# Reading a minibinder interface on a phage tail fiber assembly protein

A phenylalanine on a strand sits at the center of this site, with other aromatic residues around it and acidic side chains along the rim. The target is a phage tail fiber assembly protein from Enterobacterales, and the binder is a helical miniprotein of 90 residues.

Target sequence: MSYFYSKATGGFYLESMKNEYEEWPADVVLVSDSDYEQLFSGQDKGEIITADANGYPILSDQPEPTHDELIAEAEAKRSELMLEATQTIATLQDALDLEMATDDEKSQLVEWKKYRVLVSRIDTADAPGISWPEYPG

Starting binder: SIAYEFLRFAYDFSLKYELSPALRLAIINAYNVVIAYLRDGGKLSKDSEKMYKEVVKTLDKIEPYIPEEQREDYLKFKRMFKDFYKDATQ

The predicted pose of the binder on its target:
């Protein structure tokens, strides 16, 4: 395989697909197959790819996330947990409303409601030191 | 965030299977787009948007050839990448 890297676009390109790209960057550098495999493996482990002084791709340690990035991650998690709890509660509530709820389902409904209240109260500004409520079930 | 969830999923997906060269290329480029977005303080450059479009074009092209055992995770990968772009460009 003939792999190329562009510092300008931050992307990799295959020579065999050259005619399929909208634009072939002027600054591409040829990357050896062994270096490409190393870059791929490191990226999968959370390292980042940056260009050296010659425009050649190298692995760098992922920078520590900023406080804002940690808050954004916590906000995404809180939203996901809120959605899951709400959907689970809706089904359990329907079963209760229709007099179809088992004793276990009634107990689960209470636990999921408690959980949703606790999740809603998480202050994401405390990231990364957040103590997330224990998952019901 | 959508960006961090994507990076986690893309990592797990890439380890789970022996992937085709075109799919591996799409994954590494998608990863770079999301990393650049995070490094730039949650901003998607014009070059990154072009790379996003090239990656999606590649994904669409290879989709018929994705092995059945990889297909569910492949479709989730593509959906999460598109969700990232939608969020990043609002």
């Amino acid at each position: 395989m003939s792999y190329f890297y562009s510092k300008a676009t931050g992307g990799f390109y295959l020579e065999s697909m050259k005619n399929e790209y909208e634009e072939w960057p002027a600054d591409v550098v040829l990357v050896s197959d062994s270096d490409y495999e190393q870059l791929f493996s490191g990226q999968d482990k959370g390292e980042i790819i940056t260009a050296d002084a010659n425009g050649y791709p190298i692995l760098s340690d992922q920078p520590e996330p900023t406080h804002d990035e940690l808050i954004a991650e916590a906000e995404a998690k809180r939203s996901e947990l809120m959605l899951e709890a709400t959907q689970t509660i809706a089904t359990l509530q329907d079963a209760l409303d229709l007099e179809m709820a088992t004793d276990d389902e009634k107990s689960q409904l209470v636990e999921w409601k408690k959980y949703r209240v606790l999740v809603s109260r998480i202050d994401t500004a405390d990231a990364p030191g957040i103590s997330w409520p224990e998952y019901p079930g | 965030s959508i960006a961090y969830e994507f990076l986690r999923f893309a990592y797990d997906f890439s380890l789970k299977y022996e992937l085709s060269p075109a799919l591996r290329l799409a994954i590494i480029n998608a990863y770079n787009v999301v990393i650049a977005y995070l490094r730039d303080g949650g901003k998607l450059s014009k070059d990154s948007e072009k790379m996003y479009k090239e990656v999606v074009k590649t994904l669409d092209k290879i989709e018929p050839y994705i092995p059945e055992e990889q297909r569910e995770d492949y479709l989730k990968f593509k959906r999460m990448f598109k969700d990232f772009y939608k969020d990043a460009t609002q």

The structures, and every verdict on whether a mutation helps, hurts or leaves binding alone, come from computation rather than experiment.

Binder helix 2 lies across target Phe12 and Phe40, helix 1 reaches target Asp44, and helix 3 runs past target Glu20 and Glu22. Each candidate is one mutation of the incumbent, the best design so far, and only favored mutations carry forward.

## The central helix and its helix 3 flank

The first candidate, N32W on helix 2, is disfavored by the calculation. Binder Asn32 hydrogen bonds to target Gln43 and the backbone of target Gly10, whereas the tryptophan variant cannot be placed reliably. The large ring probably neither fits the space nor reproduces those bonds.

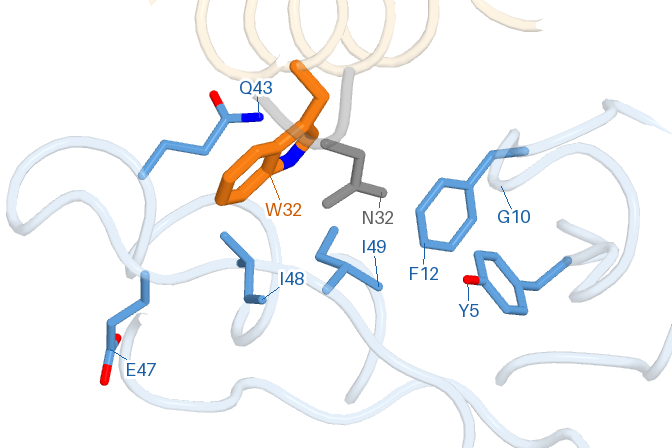
N32W near target Gly10, Phe12 and Gln43, with the old side chain gray, the new one orange and target residues blue. The close-ups each come from a single predicted structure, whose polar contacts are dashed; the text goes by what most predictions agree on, which may be fewer bonds.

Next door, Y31R is favored and becomes the incumbent. Binder Tyr31 simply rests against target Gln43. Arginine keeps that contact, hydrogen bonds to Gln43 and the target Phe40 backbone, and forms a salt bridge with target Asp44. These polar links apparently outweigh binder Ile28 losing touch with Gln43.

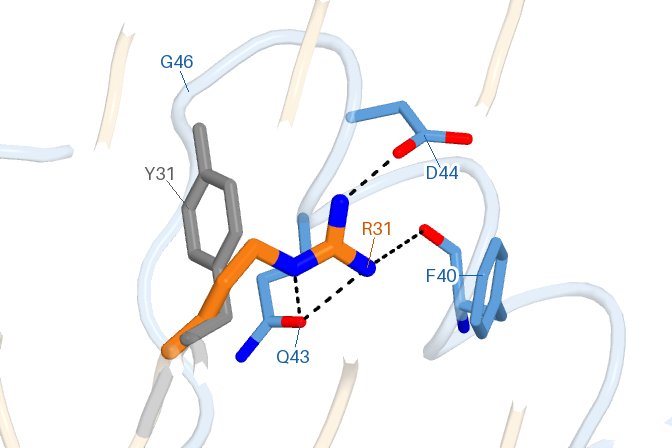
Y31R beside target Phe40, Gln43 and Asp44.

On helix 3, E54A makes no real difference. Binder Glu54 lies against target Tyr21 and hydrogen bonds to the target Glu22 backbone, while alanine only grazes Tyr21. Glu54 also sits near the negative charge of Glu22, so removing that repulsion may offset the lost contacts.

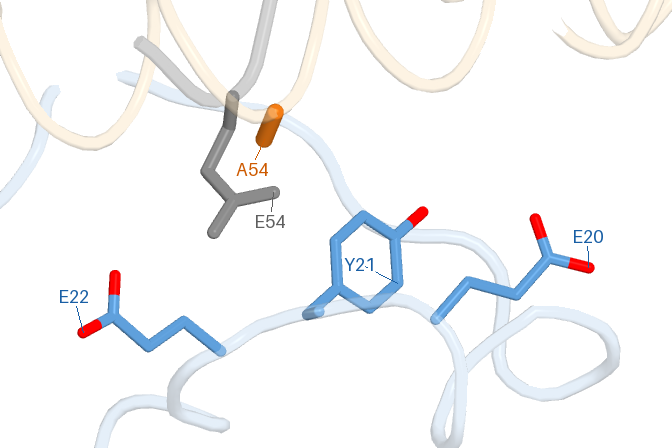
E54A with target Glu20, Tyr21 and Glu22.

N29L, in the middle of helix 2, is strongly disfavored. Binder Asn29 fits against target Gly11 and Phe12 and hydrogen bonds to the Phe12 backbone. Leucine is similar in size but cannot make that bond, which may be why no dependable binding mode emerges.

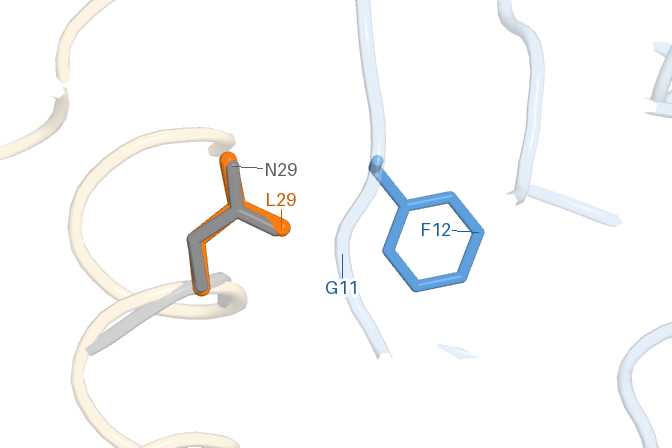
N29L laid onto the earlier design's pose, by target Gly11 and Phe12.

The charge reversal K50E on helix 3 comes out level with the incumbent. The salt bridge from binder Lys50 to target Glu23 disappears, as does a contact between binder Asp47 and target Thr9. Neither seems to contribute much.

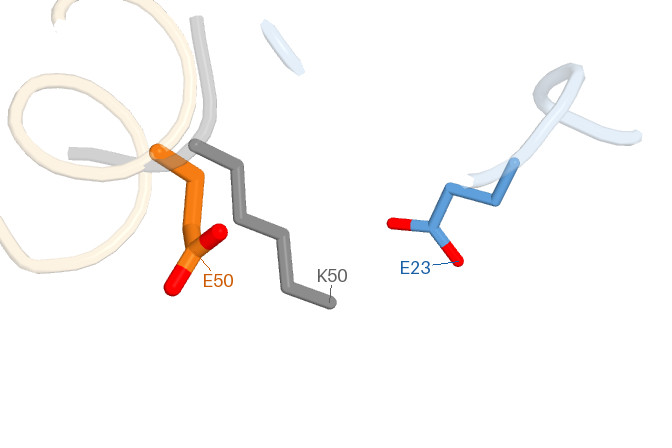
K50E opposite target Glu23.

With R31S, the calculation strongly disfavors the change. Serine is presumably too short to reach target Phe40, Gln43 and Asp44 as binder Arg31 does, and it has no charge to offer. The modelled complex becomes uncertain, and arginine stays.

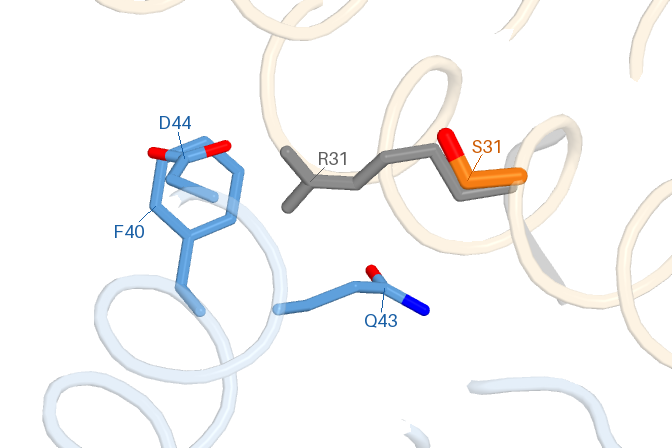
R31S alongside target Phe40, Gln43 and Asp44.

## The acidic rim and the aromatic patch

Y4R, near the start of helix 1, is favored and joins Y31R in the incumbent. Binder Tyr4 only brushes target Glu69, and arginine only brushes target Glu73. Such faint contacts do not explain the gain, though attraction to this acidic stretch is plausible.

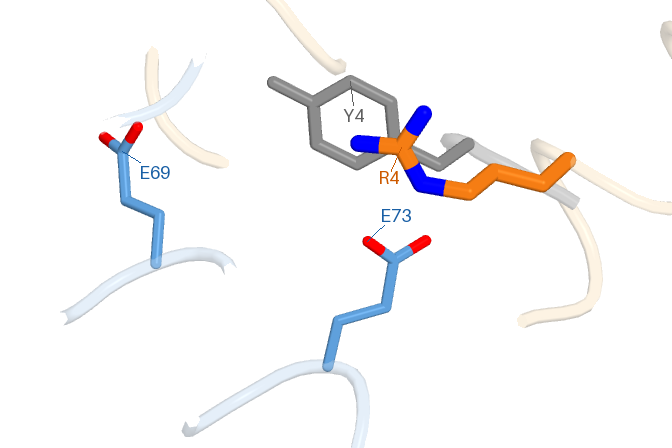
Y4R near target Glu69 and Glu73.

For R24K on helix 2, the calculation has no preference. Both side chains form a salt bridge with target Glu37 and lean on target Phe40, so either long, positive residue appears to serve.

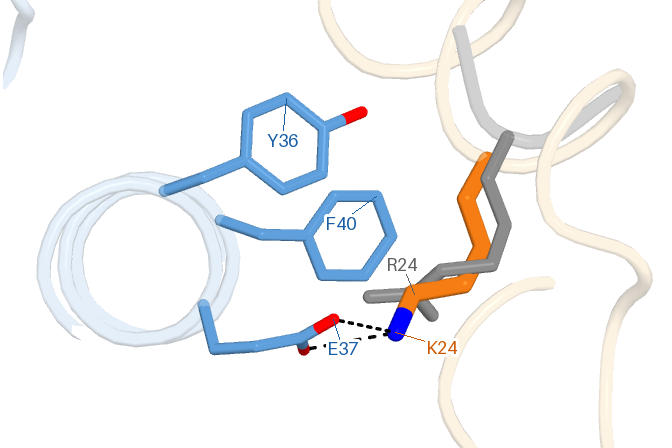
R24K with target Tyr36, Glu37 and Phe40.

N29L comes up again, now with binder Arg4 present, and remains heavily disfavored. Once more the side chain that bonds to the target Phe12 backbone is gone, and the binder finds no convincing position.

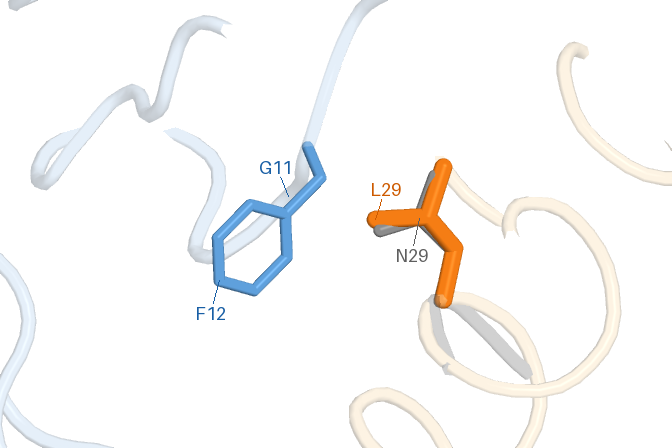
N29L overlaid on the earlier design's pose, next to target Gly11 and Phe12.

The isomer swap I28L on helix 2 is disfavored. Both residues touch target Phe12, Tyr36 and Phe40, but leucine trades target Ile49 for the polar Gln43, and binder Ile27 loses its contact with Phe40. Since hydrophobicity hardly changes, side chain shape is the likely cause.

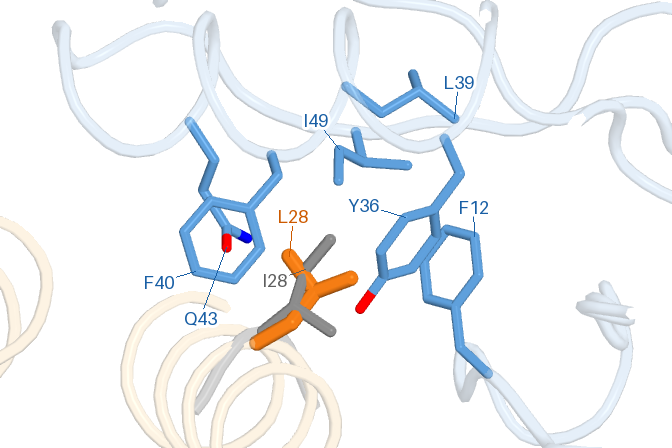
I28L among target Phe12, Tyr36, Phe40, Gln43 and Ile49.

K82E on helix 4 is neutral. Neither lysine nor glutamate makes lasting contact with the target from here, which fits the lack of effect.

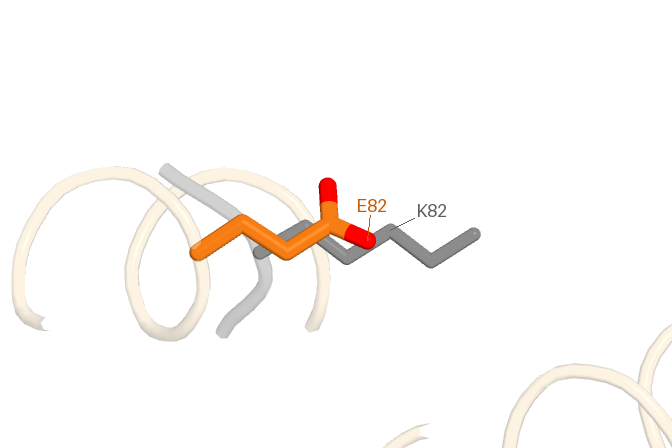
K82E, with no target residue close enough to draw.

Back on helix 2, N29F is disfavored by a wide margin. An aromatic ring might seem a natural partner for target Phe12, but it gives up the hydrogen bond from binder Asn29 and may crowd target Gly11. No trustworthy pose results.

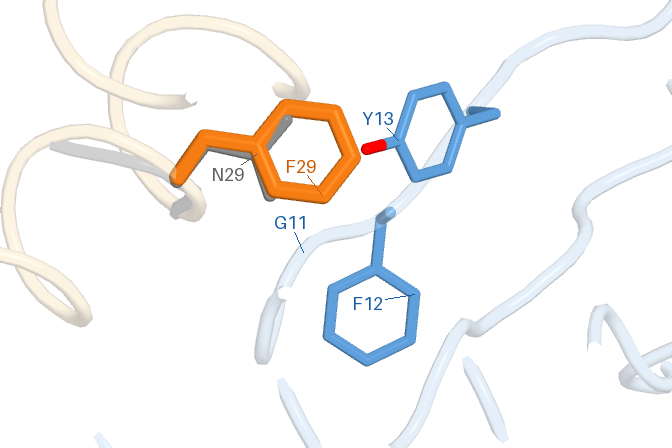
N29F placed on the earlier design's pose, with target Gly11, Phe12 and Tyr13.

K57Y on helix 3 is disfavored by the calculation. In the incumbent, binder Lys57 makes only glancing contact with target Glu20 and Glu22, while tyrosine settles against Glu20. Closer packing evidently does not compensate, perhaps because a positive charge helps near these glutamates even without a firm salt bridge.

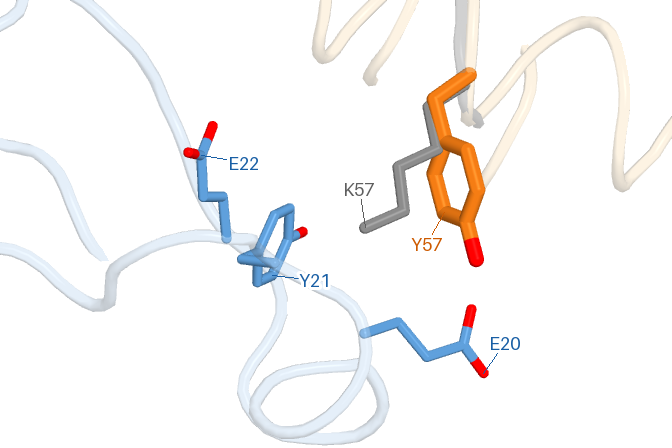
K57Y beside target Glu20, Tyr21 and Glu22.

## Around target Asp44, the strand and the loops

Y11R on helix 1 is strongly favored and carries forward. Binder Tyr11 lies against target Asp44, and arginine keeps that contact while adding a hydrogen bond to the Asp44 backbone. Binder Leu15 now reaches Asp44 too, and binder Asp47 meets target Ala8. The new bond, a complementary charge and closer seating may all contribute.

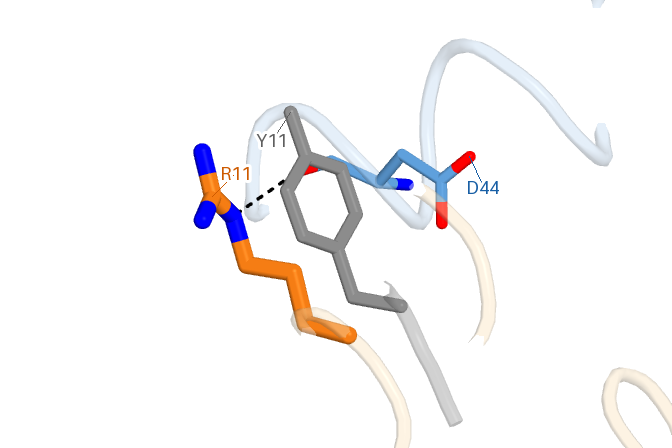
Y11R next to target Asp44.

The helix 2 mutation N29I is disfavored against this incumbent. Isoleucine still touches target Phe12, but loses the backbone hydrogen bond and the contact with target Gly11. Binder Leu25 picks up target Tyr13 and Tyr36, and binder Ile28 picks up target Leu39. Meanwhile, target Asp44 loses its hydrogen bonds from binder Arg11 and Ser14 and its contact with binder Leu15. The binder seems to shift, gaining packing at the expense of more valuable polar links.

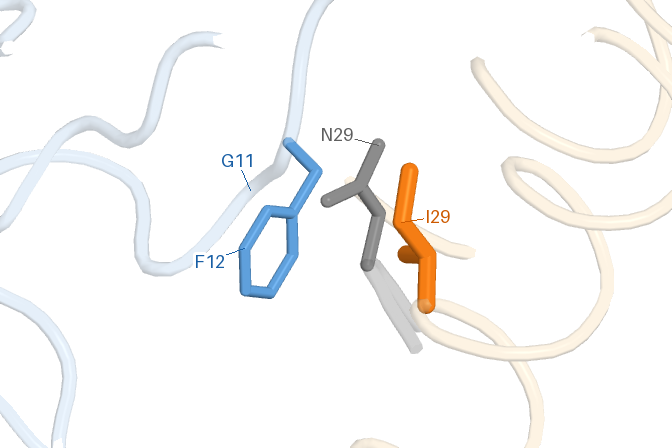
N29I against target Gly11 and Phe12.

R8E on helix 1 leaves the prediction essentially where it was. Neither residue engages the target consistently, which suggests that the placement of a charge matters more than the binder's net charge.

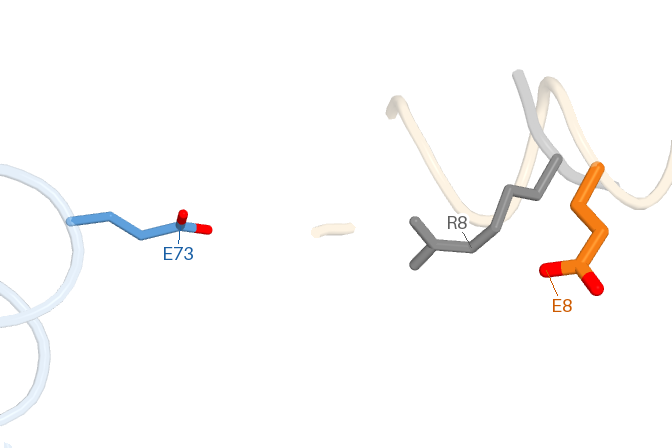
R8E with target Glu73.

K61R on helix 3 is neither favored nor disfavored. Arginine makes the same salt bridge to target Glu20 as binder Lys61, so the lysine stays.

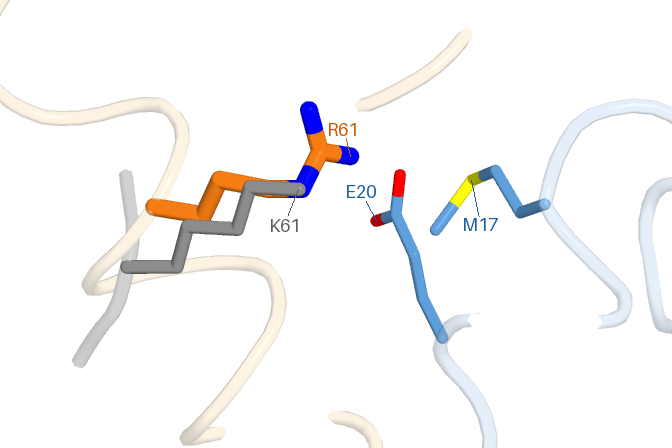
K61R near target Met17 and Glu20.

When N29F is repeated with binder Arg11 in place, the calculation again strongly disfavors it. The binder cannot be docked with confidence, so the added helix 1 contacts apparently cannot make up for replacing the asparagine at the target strand.

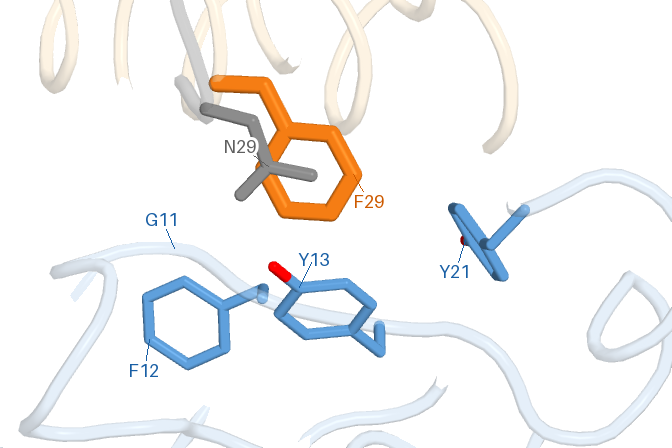
N29F among target Gly11, Phe12, Tyr13 and Tyr21.

D47N on helix 3 roughly ties with the incumbent. Asparagine keeps the contacts binder Asp47 makes with target Ala8 and Thr9, and adds a hydrogen bond to the Ala8 backbone. At the edge of an interface, such a bond may merely replace one to water.

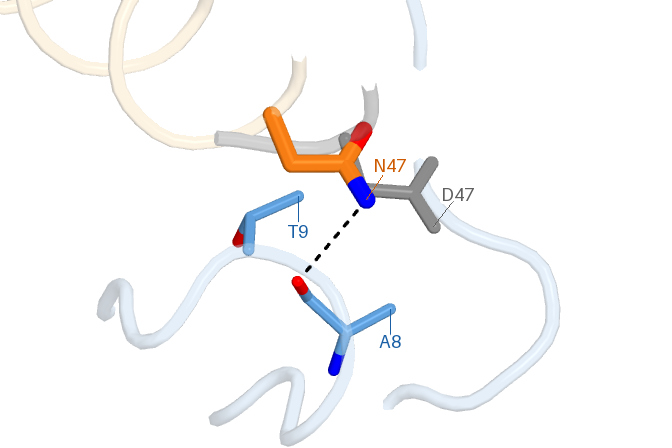
D47N beside target Ala8 and Thr9.

## The interface as a whole

The best design in the series carries Y4R, Y11R and Y31R. The calculation strongly favors it over the start, and its interface is confidently predicted. In this model, binder Arg4 forms a salt bridge with target Glu69, while binder Arg31 pairs with target Asp44 and hydrogen bonds to the target Gln43 backbone.

Final binder: SIAREFLRFARDFSLKYELSPALRLAIINARNVVIAYLRDGGKLSKDSEKMYKEVVKTLDKIEPYIPEEQREDYLKFKRMFKDFYKDATQ

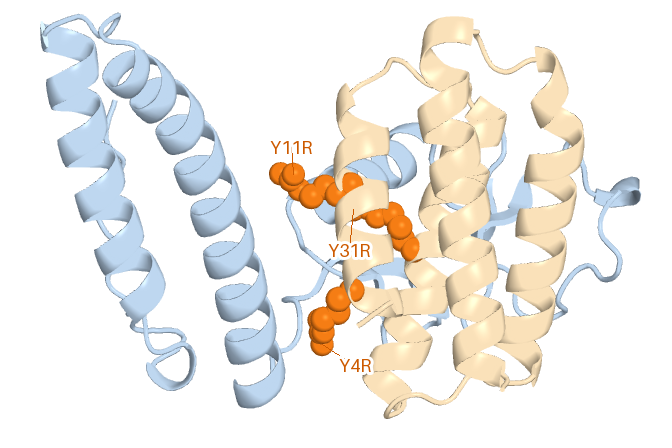
The whole final complex, with the target pale blue, the binder pale orange and side chains that differ from the start as orange spheres.

The predictions favor a central helix that combines close hydrophobic fit with hydrogen bonds to the target backbone. At binder position 29, asparagine beats leucine, isoleucine and phenylalanine, and at 32 it beats tryptophan. Position 28 prefers isoleucine to leucine against the aromatic patch.

Around that center, they favor arginine at binder positions 11 and 31, both reaching target Asp44, and at position 4, near target Glu69 and Glu73. Binder positions 24 and 61 accept either lysine or arginine, and 57 does better with lysine than tyrosine. Positions 8, 47, 50, 54 and 82 tolerate the mutations tried. The changes predicted to cost the most are a hydrophobic residue at binder position 29, especially leucine or phenylalanine, and cutting binder Arg31 back to serine.